Designing a minibinder against a DUF86 protein

The target is a DUF86 domain-containing protein from Hyphomicrobiales, with this sequence: MLDIRGEIAGIRDLTKDVAFETFAGSWAMTRAVQHALLIIAEAAKHVPPDLKALEPSVPWRQIYGLGNMLRHEYRRIDPVVVWSVVTDHLASLDAAAAAIHDRVPDE

The starting binder has 63 residues: SPARAAFRRRQRRRLRRHERPLLRRLAAVRRRGPGSPRAKDEIATIRQNRQMLEDLYLGPFAQ

Folding the sequences together gives this model.
Amino acid sequence: MLDIRGEIAGIRDLTKDVAFETFAGSWAMTRAVQHALLIIAEAAKHVPPDLKALEPSVPWRQIYGLGNMLRHEYRRIDPVVVWSVVTDHLASLDAAAAAIHDRVPDE
Amino acid sequence: SPARAAFRRRQRRRLRRHERPLLRRLAAVRRRGPGSPRAKDEIATIRQNRQMLEDLYLGPFAQ
């Protein structure tokens, strides 16, 4: 959970006040965000199914699909798809990660 | 329910906003001649990315 939240914070810092056109035209920014999303997708795979069920507003299956594309076909990912995650889906994922973290004891 | 309907309407609006550049690109490829191997590959890639957007907002299990 901490890995997911850390990556989300990094994406938010990098994309703060950035227009889509600036993001899409930046070789470095698109790759940094794509890599962060890959880390998020890999970490999300390890969240137990019963905890995922508590956060149904998160598009878990679609995040897995994005992660698979990023691992195998990253050159084919359009910046529009990456940006849609940044603008519309990170907040709910961050909230879900926080809620799940609070339910899992540190052992 | 009215809340589920409102949520789906918002997701459709978001999808339409984000997919517009992909649709413009698709139309441009088709106008330039869609038959070459490069054009066919470009069309397939655009469609794949459009499908990924659709899944993020309207996927089979999205409520």
């Amino acid at each position: 959970m901490l890995d997911i939240r850390g990556e989300i914070a990094g994406i938010r810092d990098l994309t703060k006040d950035v227009a889509f056109e600036t993001f899409a035209g930046s070789w470095a920014m698109t790759r940094a965000v794509q890599h962060a999303l890959l880390i998020i997708a890999e970490a999300a795979k390890h969240v137990p199914p019963d905890l995922k069920a508590l956060e149904p507003s998160v598009p878990w299956r679609q995040i897995y699909g994005l992660g698979n594309m990023l691992r195998h076909e990253y050159r084919r990912i359009d910046p529009v798809v990456v940006w849609s995650v940044v603008t519309d889906h990170l907040a709910s994922l961050d909230a879900a990660a926080a809620a799940i973290h609070d339910r899992v004891p540190d052992e | 329910s009215p809340a589920r309907a409102a949520f789906r309407r918002r997701q459709r609006r978001r999808l339409r906003r984000h997919e517009r550049p992909l649709l413009r690109r698709l139309a441009a490829v088709r106008r330039r001649g869609p038959g070459s191997p490069r054009a066919k590959d470009e069309i397939a890639t655009i469609r794949q990315n459009r499908q990924m957007l659709e899944d993020l907002y309207l996927g089979p299990f999205a409520q």

The site spans two target helices and the neighbouring loops. Target residues L66, M69, I77, V80, V81 and V85 offer a hydrophobic surface, bordered by R76 and D78 at one end and by D88 and H89 at the other. The binder lays two helices across it.

All structures and effects on binding described here are computed predictions, and none comes from a laboratory measurement. Each round alters the reference, meaning the best design so far, and is compared with it.

What happens when the binder takes D to V at position 41, L to M at 53 and L to F at 56? D41 forms a salt bridge with target R76, L53 rests on target V80 and V81, and L56 meets target Q62 and V85. Predicted affinity falls, so the starting design remains the reference. M53 keeps the same partners and F56 also reaches target L66 and H89, but V41 makes no lasting contact. The lost charge pair may outweigh the added packing, though the changes cannot be separated.

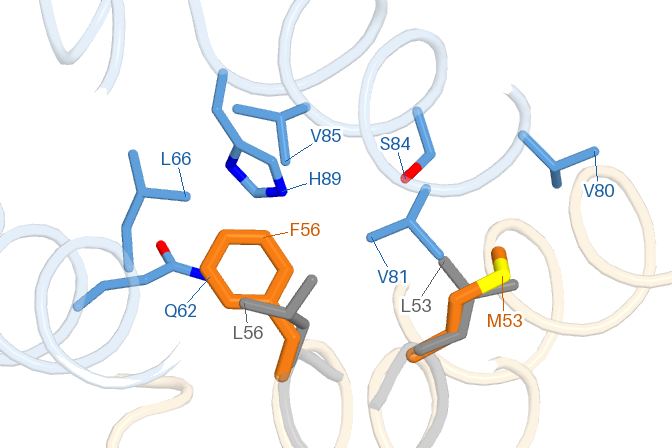
L to F at 56 and L to M at 53 near target Q62, L66, V80, V81 and H89, with the old binder overlaid on the new pose, old side chains gray, new ones orange and target residues blue. Only one of the repeated predictions is pictured each time, with dashes for its possible hydrogen bonds; the text goes by what most predictions agree on, which may be fewer bonds.

How about L to K at position 22, N to W at 49 and M to V at 52? Binder L22 touches target D78, N49 hydrogen bonds to the backbone of target R76 and D78, and M52 lies against target M69, I77 and V81. Predicted affinity falls sharply, and the binder has no reliable placement. A bulky tryptophan may not fit against the loop, and a short valine may leave a gap.

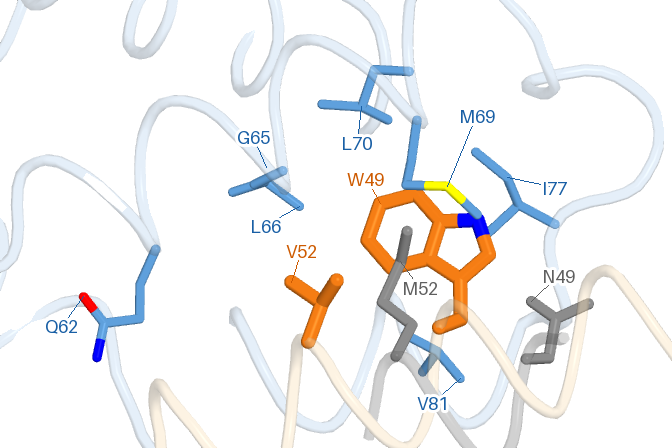
N to W at 49 and M to V at 52, with target L66, M69, I77 and V81.

What follows from R to K at position 17, L to Y at 22 and Q to M at 48? In the reference, these positions graze target D88, touch target D78 and rest on target M69, respectively. The variant comes out behind in the prediction. Its K17 has no steady partner, Y22 stays on target D78, and M48 adds target R76, while binder P21 leaves target V80. These contacts do not single out a cause.

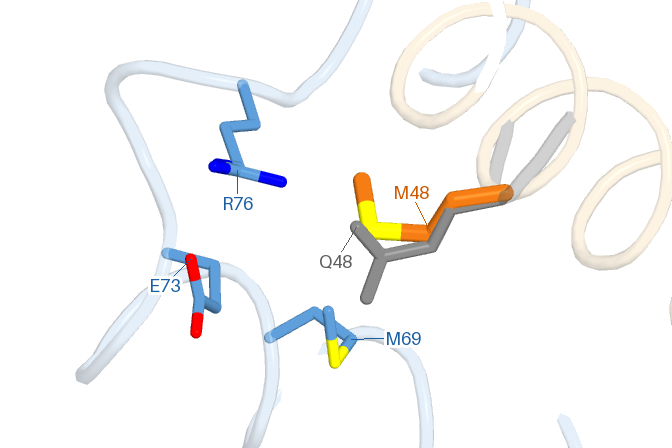
Q to M at 48, with target M69, E73 and R76.

Suppose the changes are D to T at position 41, L to A at 53 and Y to H at 57: what then? Binder D41 pairs with target R76, L53 covers target V80 and V81, and Y57 lies along target S84, D88 and H89, hydrogen bonding to the aspartate. This is expected to be a much weaker binder, and its position is uncertain. Uncovering the target valines is one plausible cost.

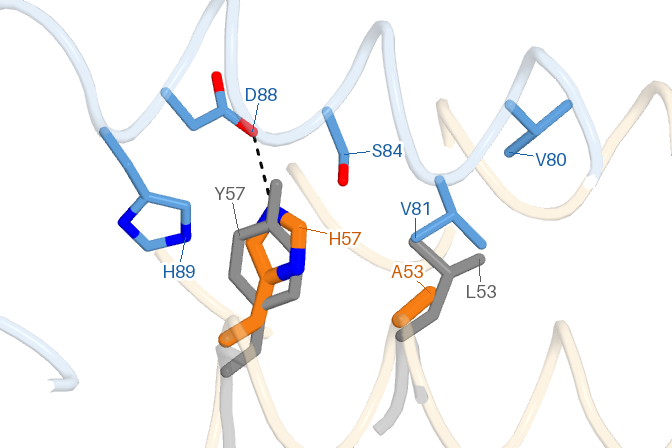
Y to H at 57 and L to A at 53, with target V80, V81, S84, D88 and H89.

What does N to Q at position 49 do alone? Besides bonding to the target backbone, the binder's asparagine nestles against target I77, D78 and V81. Predicted affinity decreases greatly, and no dependable complex emerges. Glutamine carries the same amide on a chain one carbon longer, so reach probably matters: backbone partners cannot adjust as freely as a flexible side chain can.

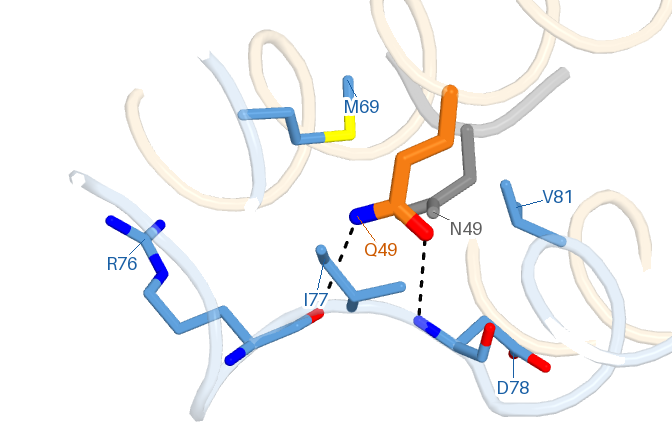
N to Q at 49, with target R76, I77, D78 and V81.

And Q to M at position 48 alone, where the binder's glutamine touches target M69? Predicted affinity rises, and this design becomes the reference. M48 lies against both M69 and R76 of the target. A flexible, nonpolar side chain probably suits the neighbouring methionine and the hydrocarbon stem of the arginine. The loss in the third round therefore seems to involve the changes at 17 or 22.

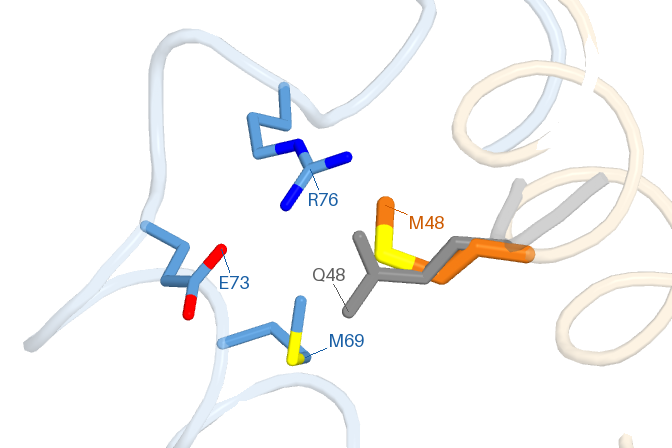
Q to M at 48, beside target M69, E73 and R76.

What about R to N at position 14, where the binder's arginine forms a salt bridge with target D88? The change is predicted to be harmful and is set aside. N14 still touches that aspartate, and binder L22 picks up target V80, but the salt bridge is gone. In this design, the missing charge attraction is the likely cost.

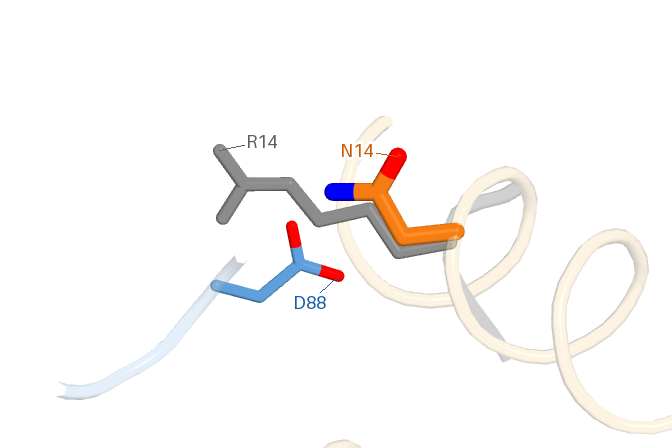
R to N at 14, with target D88.

How does the binder fare with Q to F at position 11, R to E at 14 and Q to K at 63? R14 pairs with target D88, while Q11 and Q63 only brush target H89 and R61, respectively. It comes out far behind in the prediction. F11 settles on target H89 and K63 finds no stable partner, while E14 puts a negative charge beside target D88. Repulsion could explain a larger loss than neutral asparagine brings, though the other changes may contribute.

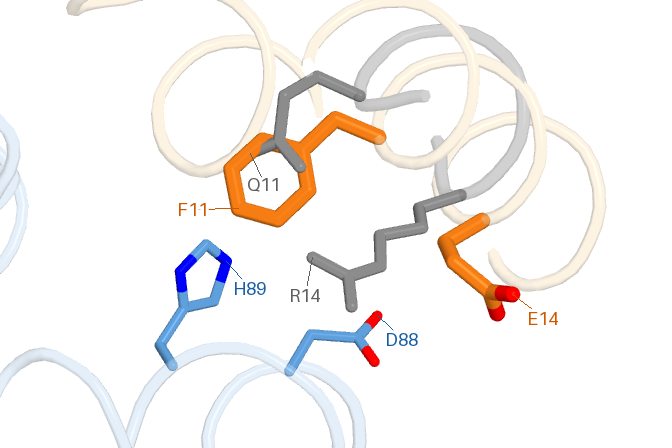
R to E at 14 and Q to F at 11, with target D88 and H89.

What would you expect from N to L at position 49, D to T at 55 and G to Q at 59? Binder N49 bonds to the target loop, the backbone of D55 bonds to target Q62, and G59 grazes that same glutamine. Predicted affinity decreases. L49 touches only target D78, T55 meets target M69, and Q59 has no steady contact, while binder D41 and T45 lose contacts with target R76. Leucine's side chain cannot hydrogen bond, which plausibly loosens this end of the interface.

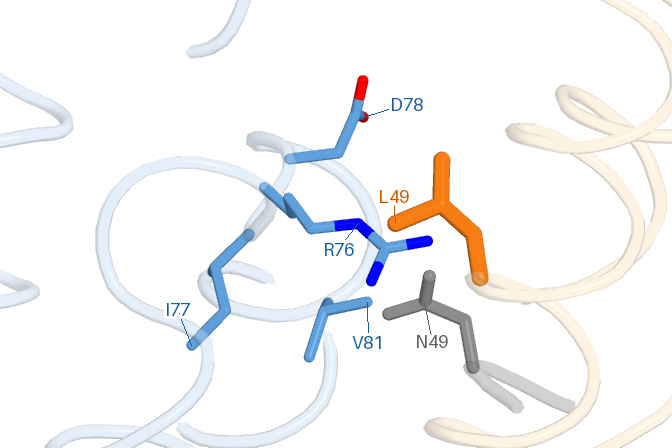
N to L at 49, with target R76, I77, D78 and V81.

What of R to F at position 25, N to D at 49 and G to S at 59? Binder R25 forms a salt bridge with target D78, N49 bonds to that residue's backbone, and G59 skims target Q62. The set is predicted to be very harmful, leaving the bound arrangement unresolved. Charge is a reasonable suspect, since the binder loses a positive group near target D78 and gains a negative one.

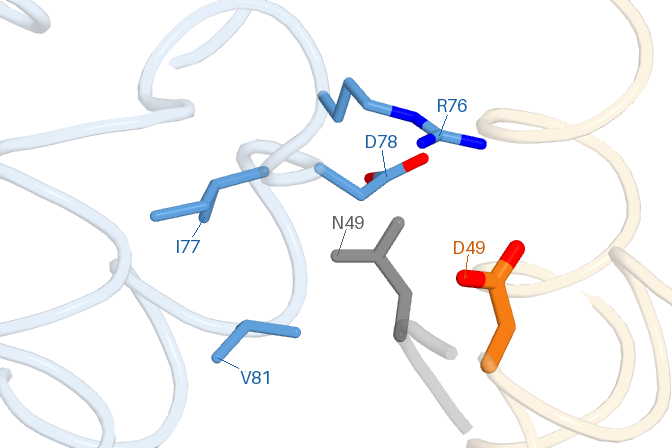
N to D at 49, laid onto the earlier design's pose, with target R76, I77, D78 and V81.

On the binder's first helix, what comes of H to L at position 18, P to E at 21 and L to E at 22? H18 rests on target S84 and hydrogen bonds to target T87 and D88, while P21 touches target V80 and L22 touches target D78. Predicted affinity falls steeply, with no trustworthy placement. Losing the histidine's bonds could contribute, as could bringing acids toward a valine and an aspartate.

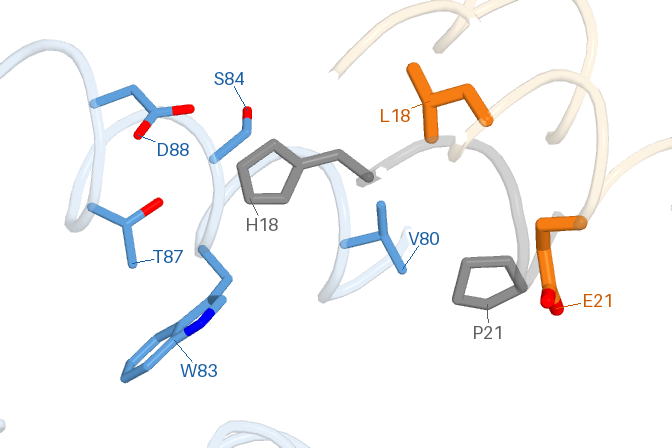
H to L at 18 and P to E at 21, laid onto the earlier design's pose, with target V80, S84, T87 and D88.

What if the changes are instead H to N at position 18, L to A at 22 and L to E at 53? The histidine bonds to target T87 and D88, L22 meets target D78, and L53 covers target V80 and V81. Again a far weaker binder is expected, and its contacts cannot be read reliably. Burying a charge against valines is probably costly, although the smaller residues at 18 and 22 may share the blame.

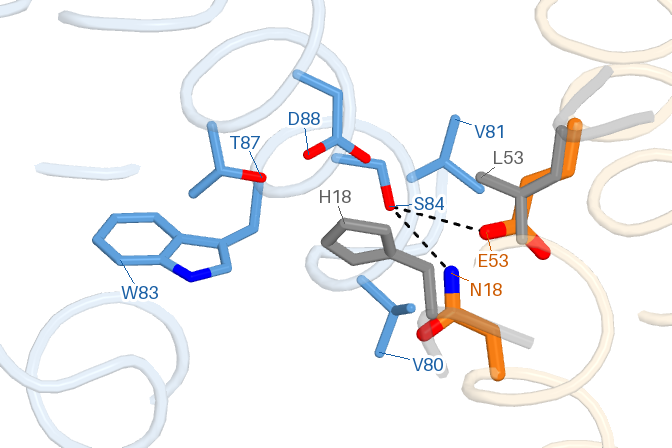
H to N at 18 and L to E at 53, with target V80, V81, S84, T87 and D88.

Where do L to F at position 22, L to M at 56 and Y to F at 57 lead? Binder L22 touches target D78, L56 meets target Q62 and V85, and Y57 hydrogen bonds to target D88 and the backbone of target S84. The variant comes out behind in the prediction. F22 adds target V80 and V81, while binder L53 loses the latter. M56 trades target V85 for L66 and H89, and F57 keeps its packing without the hydrogen bonds. The rearranged surface may fit less well, but no single change is isolated.

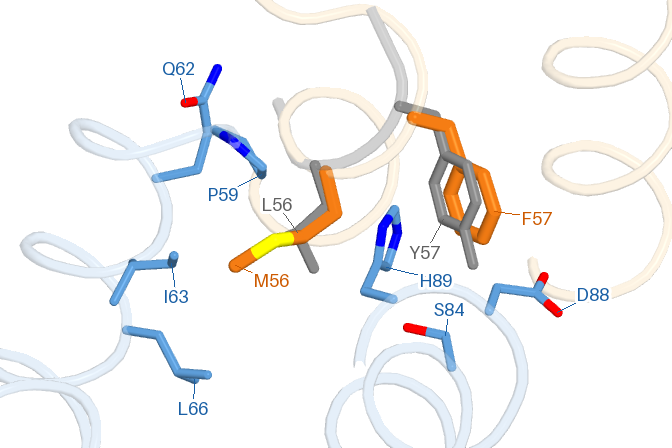
L to M at 56 and Y to F at 57, with target Q62, L66, S84, D88 and H89.

How about R to A at position 14, P to I at 21 and L to D at 53? Binder R14 pairs with target D88, P21 touches target V80, and L53 sits on target V80 and V81. Predicted affinity decreases sharply, and the binder finds no convincing position. An acid facing those valines is again a likely liability, here combined with removal of a salt bridge.

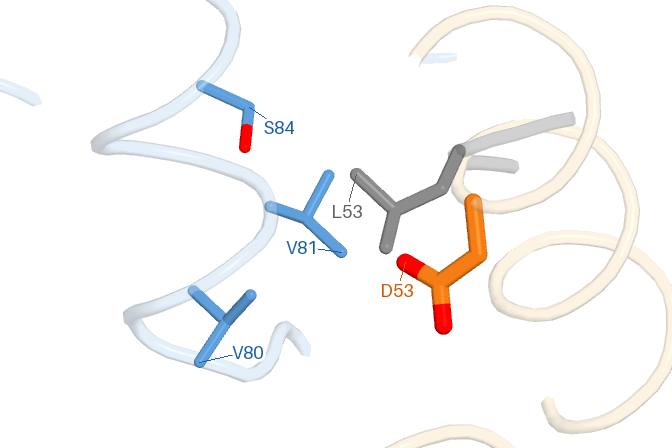
L to D at 53, with target V80, V81 and S84.

What happens with R to N at position 14, I to L at 46 and A to R at 62? Only R14 has a steady partner, target D88. Predicted affinity increases, and all three changes join M48 in the reference. N14 touches target D88, while neither L46 nor R62 makes lasting contact. Binder F7 gains target S57, and binder L22 takes over from P21 on target V80. Since N14 alone is predicted to be harmful, one or both companions apparently tip the balance, though the contacts do not show how.

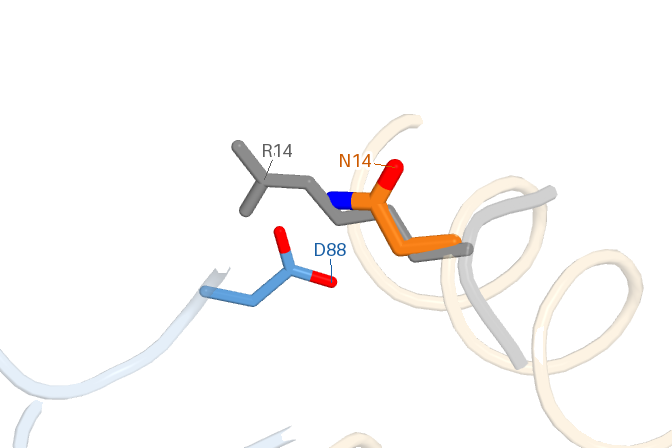
R to N at 14, beside target D88.

What do L to V at position 22, R to P at 25 and L to Y at 53 do? Binder L22 now lies on target D78 and V80, R25 only grazes target D78, and L53 rests on target V81. They are predicted to be strongly harmful, and no clear binding arrangement results. Proline may disrupt the first helix, and tyrosine may be too large for the leucine's space.

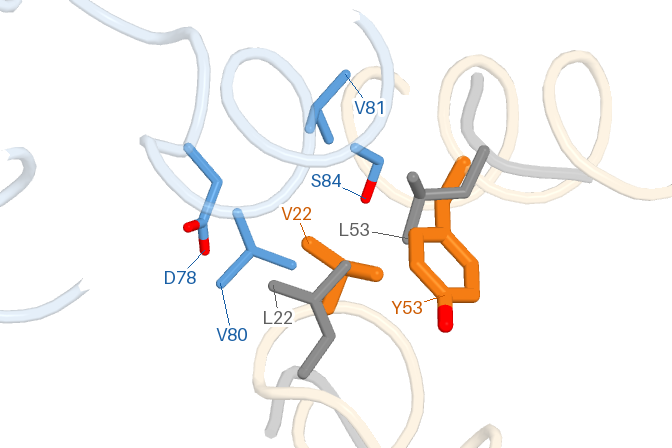
L to Y at 53 and L to V at 22, with target D78, V80, V81 and S84.

And L to F at position 22, L to E at 56 and Y to F at 57? Binder L22 meets target D78 and V80, L56 sits among target Q62, V85 and H89, and Y57 bonds to target D88. Predicted affinity falls a long way, with the placement in doubt. The earlier round with F22 and F57 has methionine at 56 and loses less. That points toward the glutamate's charge, though the reference has also changed.

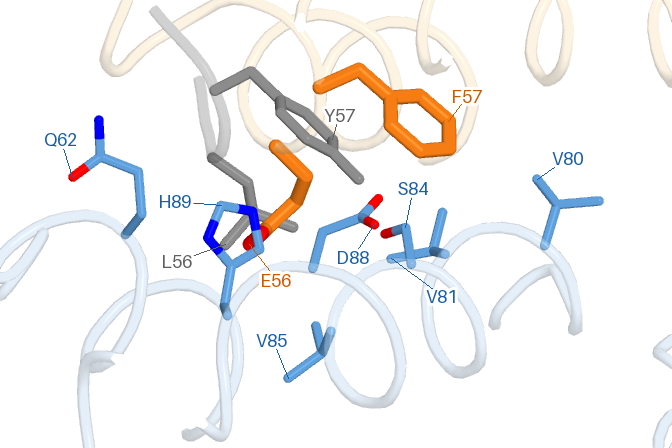
L to E at 56 and Y to F at 57, with target Q62, S84, V85, D88 and H89.

What results from Q to N at position 11, R to K at 47 and Y to A at 57? Binder Q11 brushes target H89, R47 has no steady partner, and Y57 lies along target S84, D88 and H89, bonding to the aspartate. The variant comes out ahead in the prediction and becomes the reference. N11 and A57 merely graze target H89, and K47 remains without a partner. Binder N14 now hydrogen bonds to target D88, and binder R10 to its backbone, although binder R17 loses a salt bridge there and H18 loses its bond to target T87. Removing the ring may let the first helix settle differently, but the credit belongs to the set.

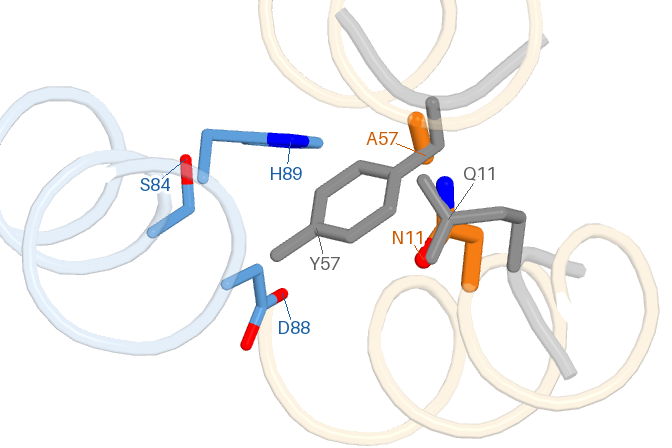
Y to A at 57 and Q to N at 11, with target S84, D88 and H89.

This design is the best overall and is expected to be a much stronger binder than the start, with a confidently predicted interface. It carries N11, N14, L46, K47, M48, A57 and R62: SPARAAFRRRNRRNLRRHERPLLRRLAAVRRRGPGSPRAKDEIATLKMNRQMLEDLALGPFRQ

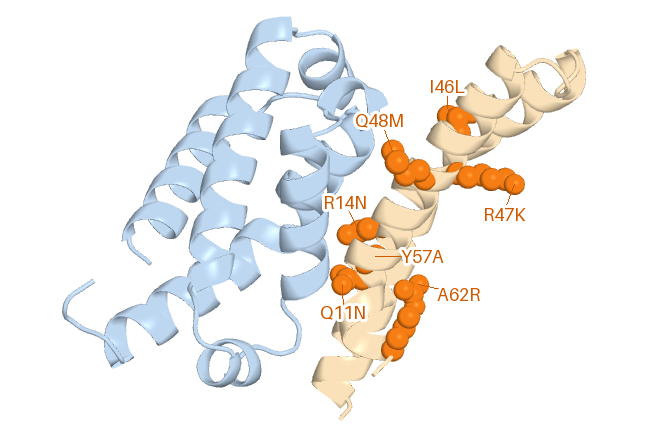
The whole final complex, with the target pale blue, the binder pale orange and side chains that differ from the start as orange spheres.

So what does this target want? The predictions favor asparagine at binder position 49, bonded to the backbone of target R76 and D78, where even glutamine is a poor substitute. Around it they favor nonpolar side chains of moderate size: M48 against target M69 and R76, M52 among target L66, M69, I77 and V81, L53 on target V80 and V81, and L56 by target Q62 and V85. Among the retained changes, only M48 shows a predicted gain by itself.

On the first helix, the favored design keeps L22 against target D78 and V80, and offers target D88 hydrogen bond donors from positions 10, 14 and 18. Arginine at 14 and tyrosine at 57 are both dispensable given suitable accompanying changes. The predictions disfavor designs that put acids near target D78 or D88 or against the target valines, add aromatic bulk at binder positions 22, 49, 53 or 56, or place proline at 25, although these warnings all come from changes made in combination.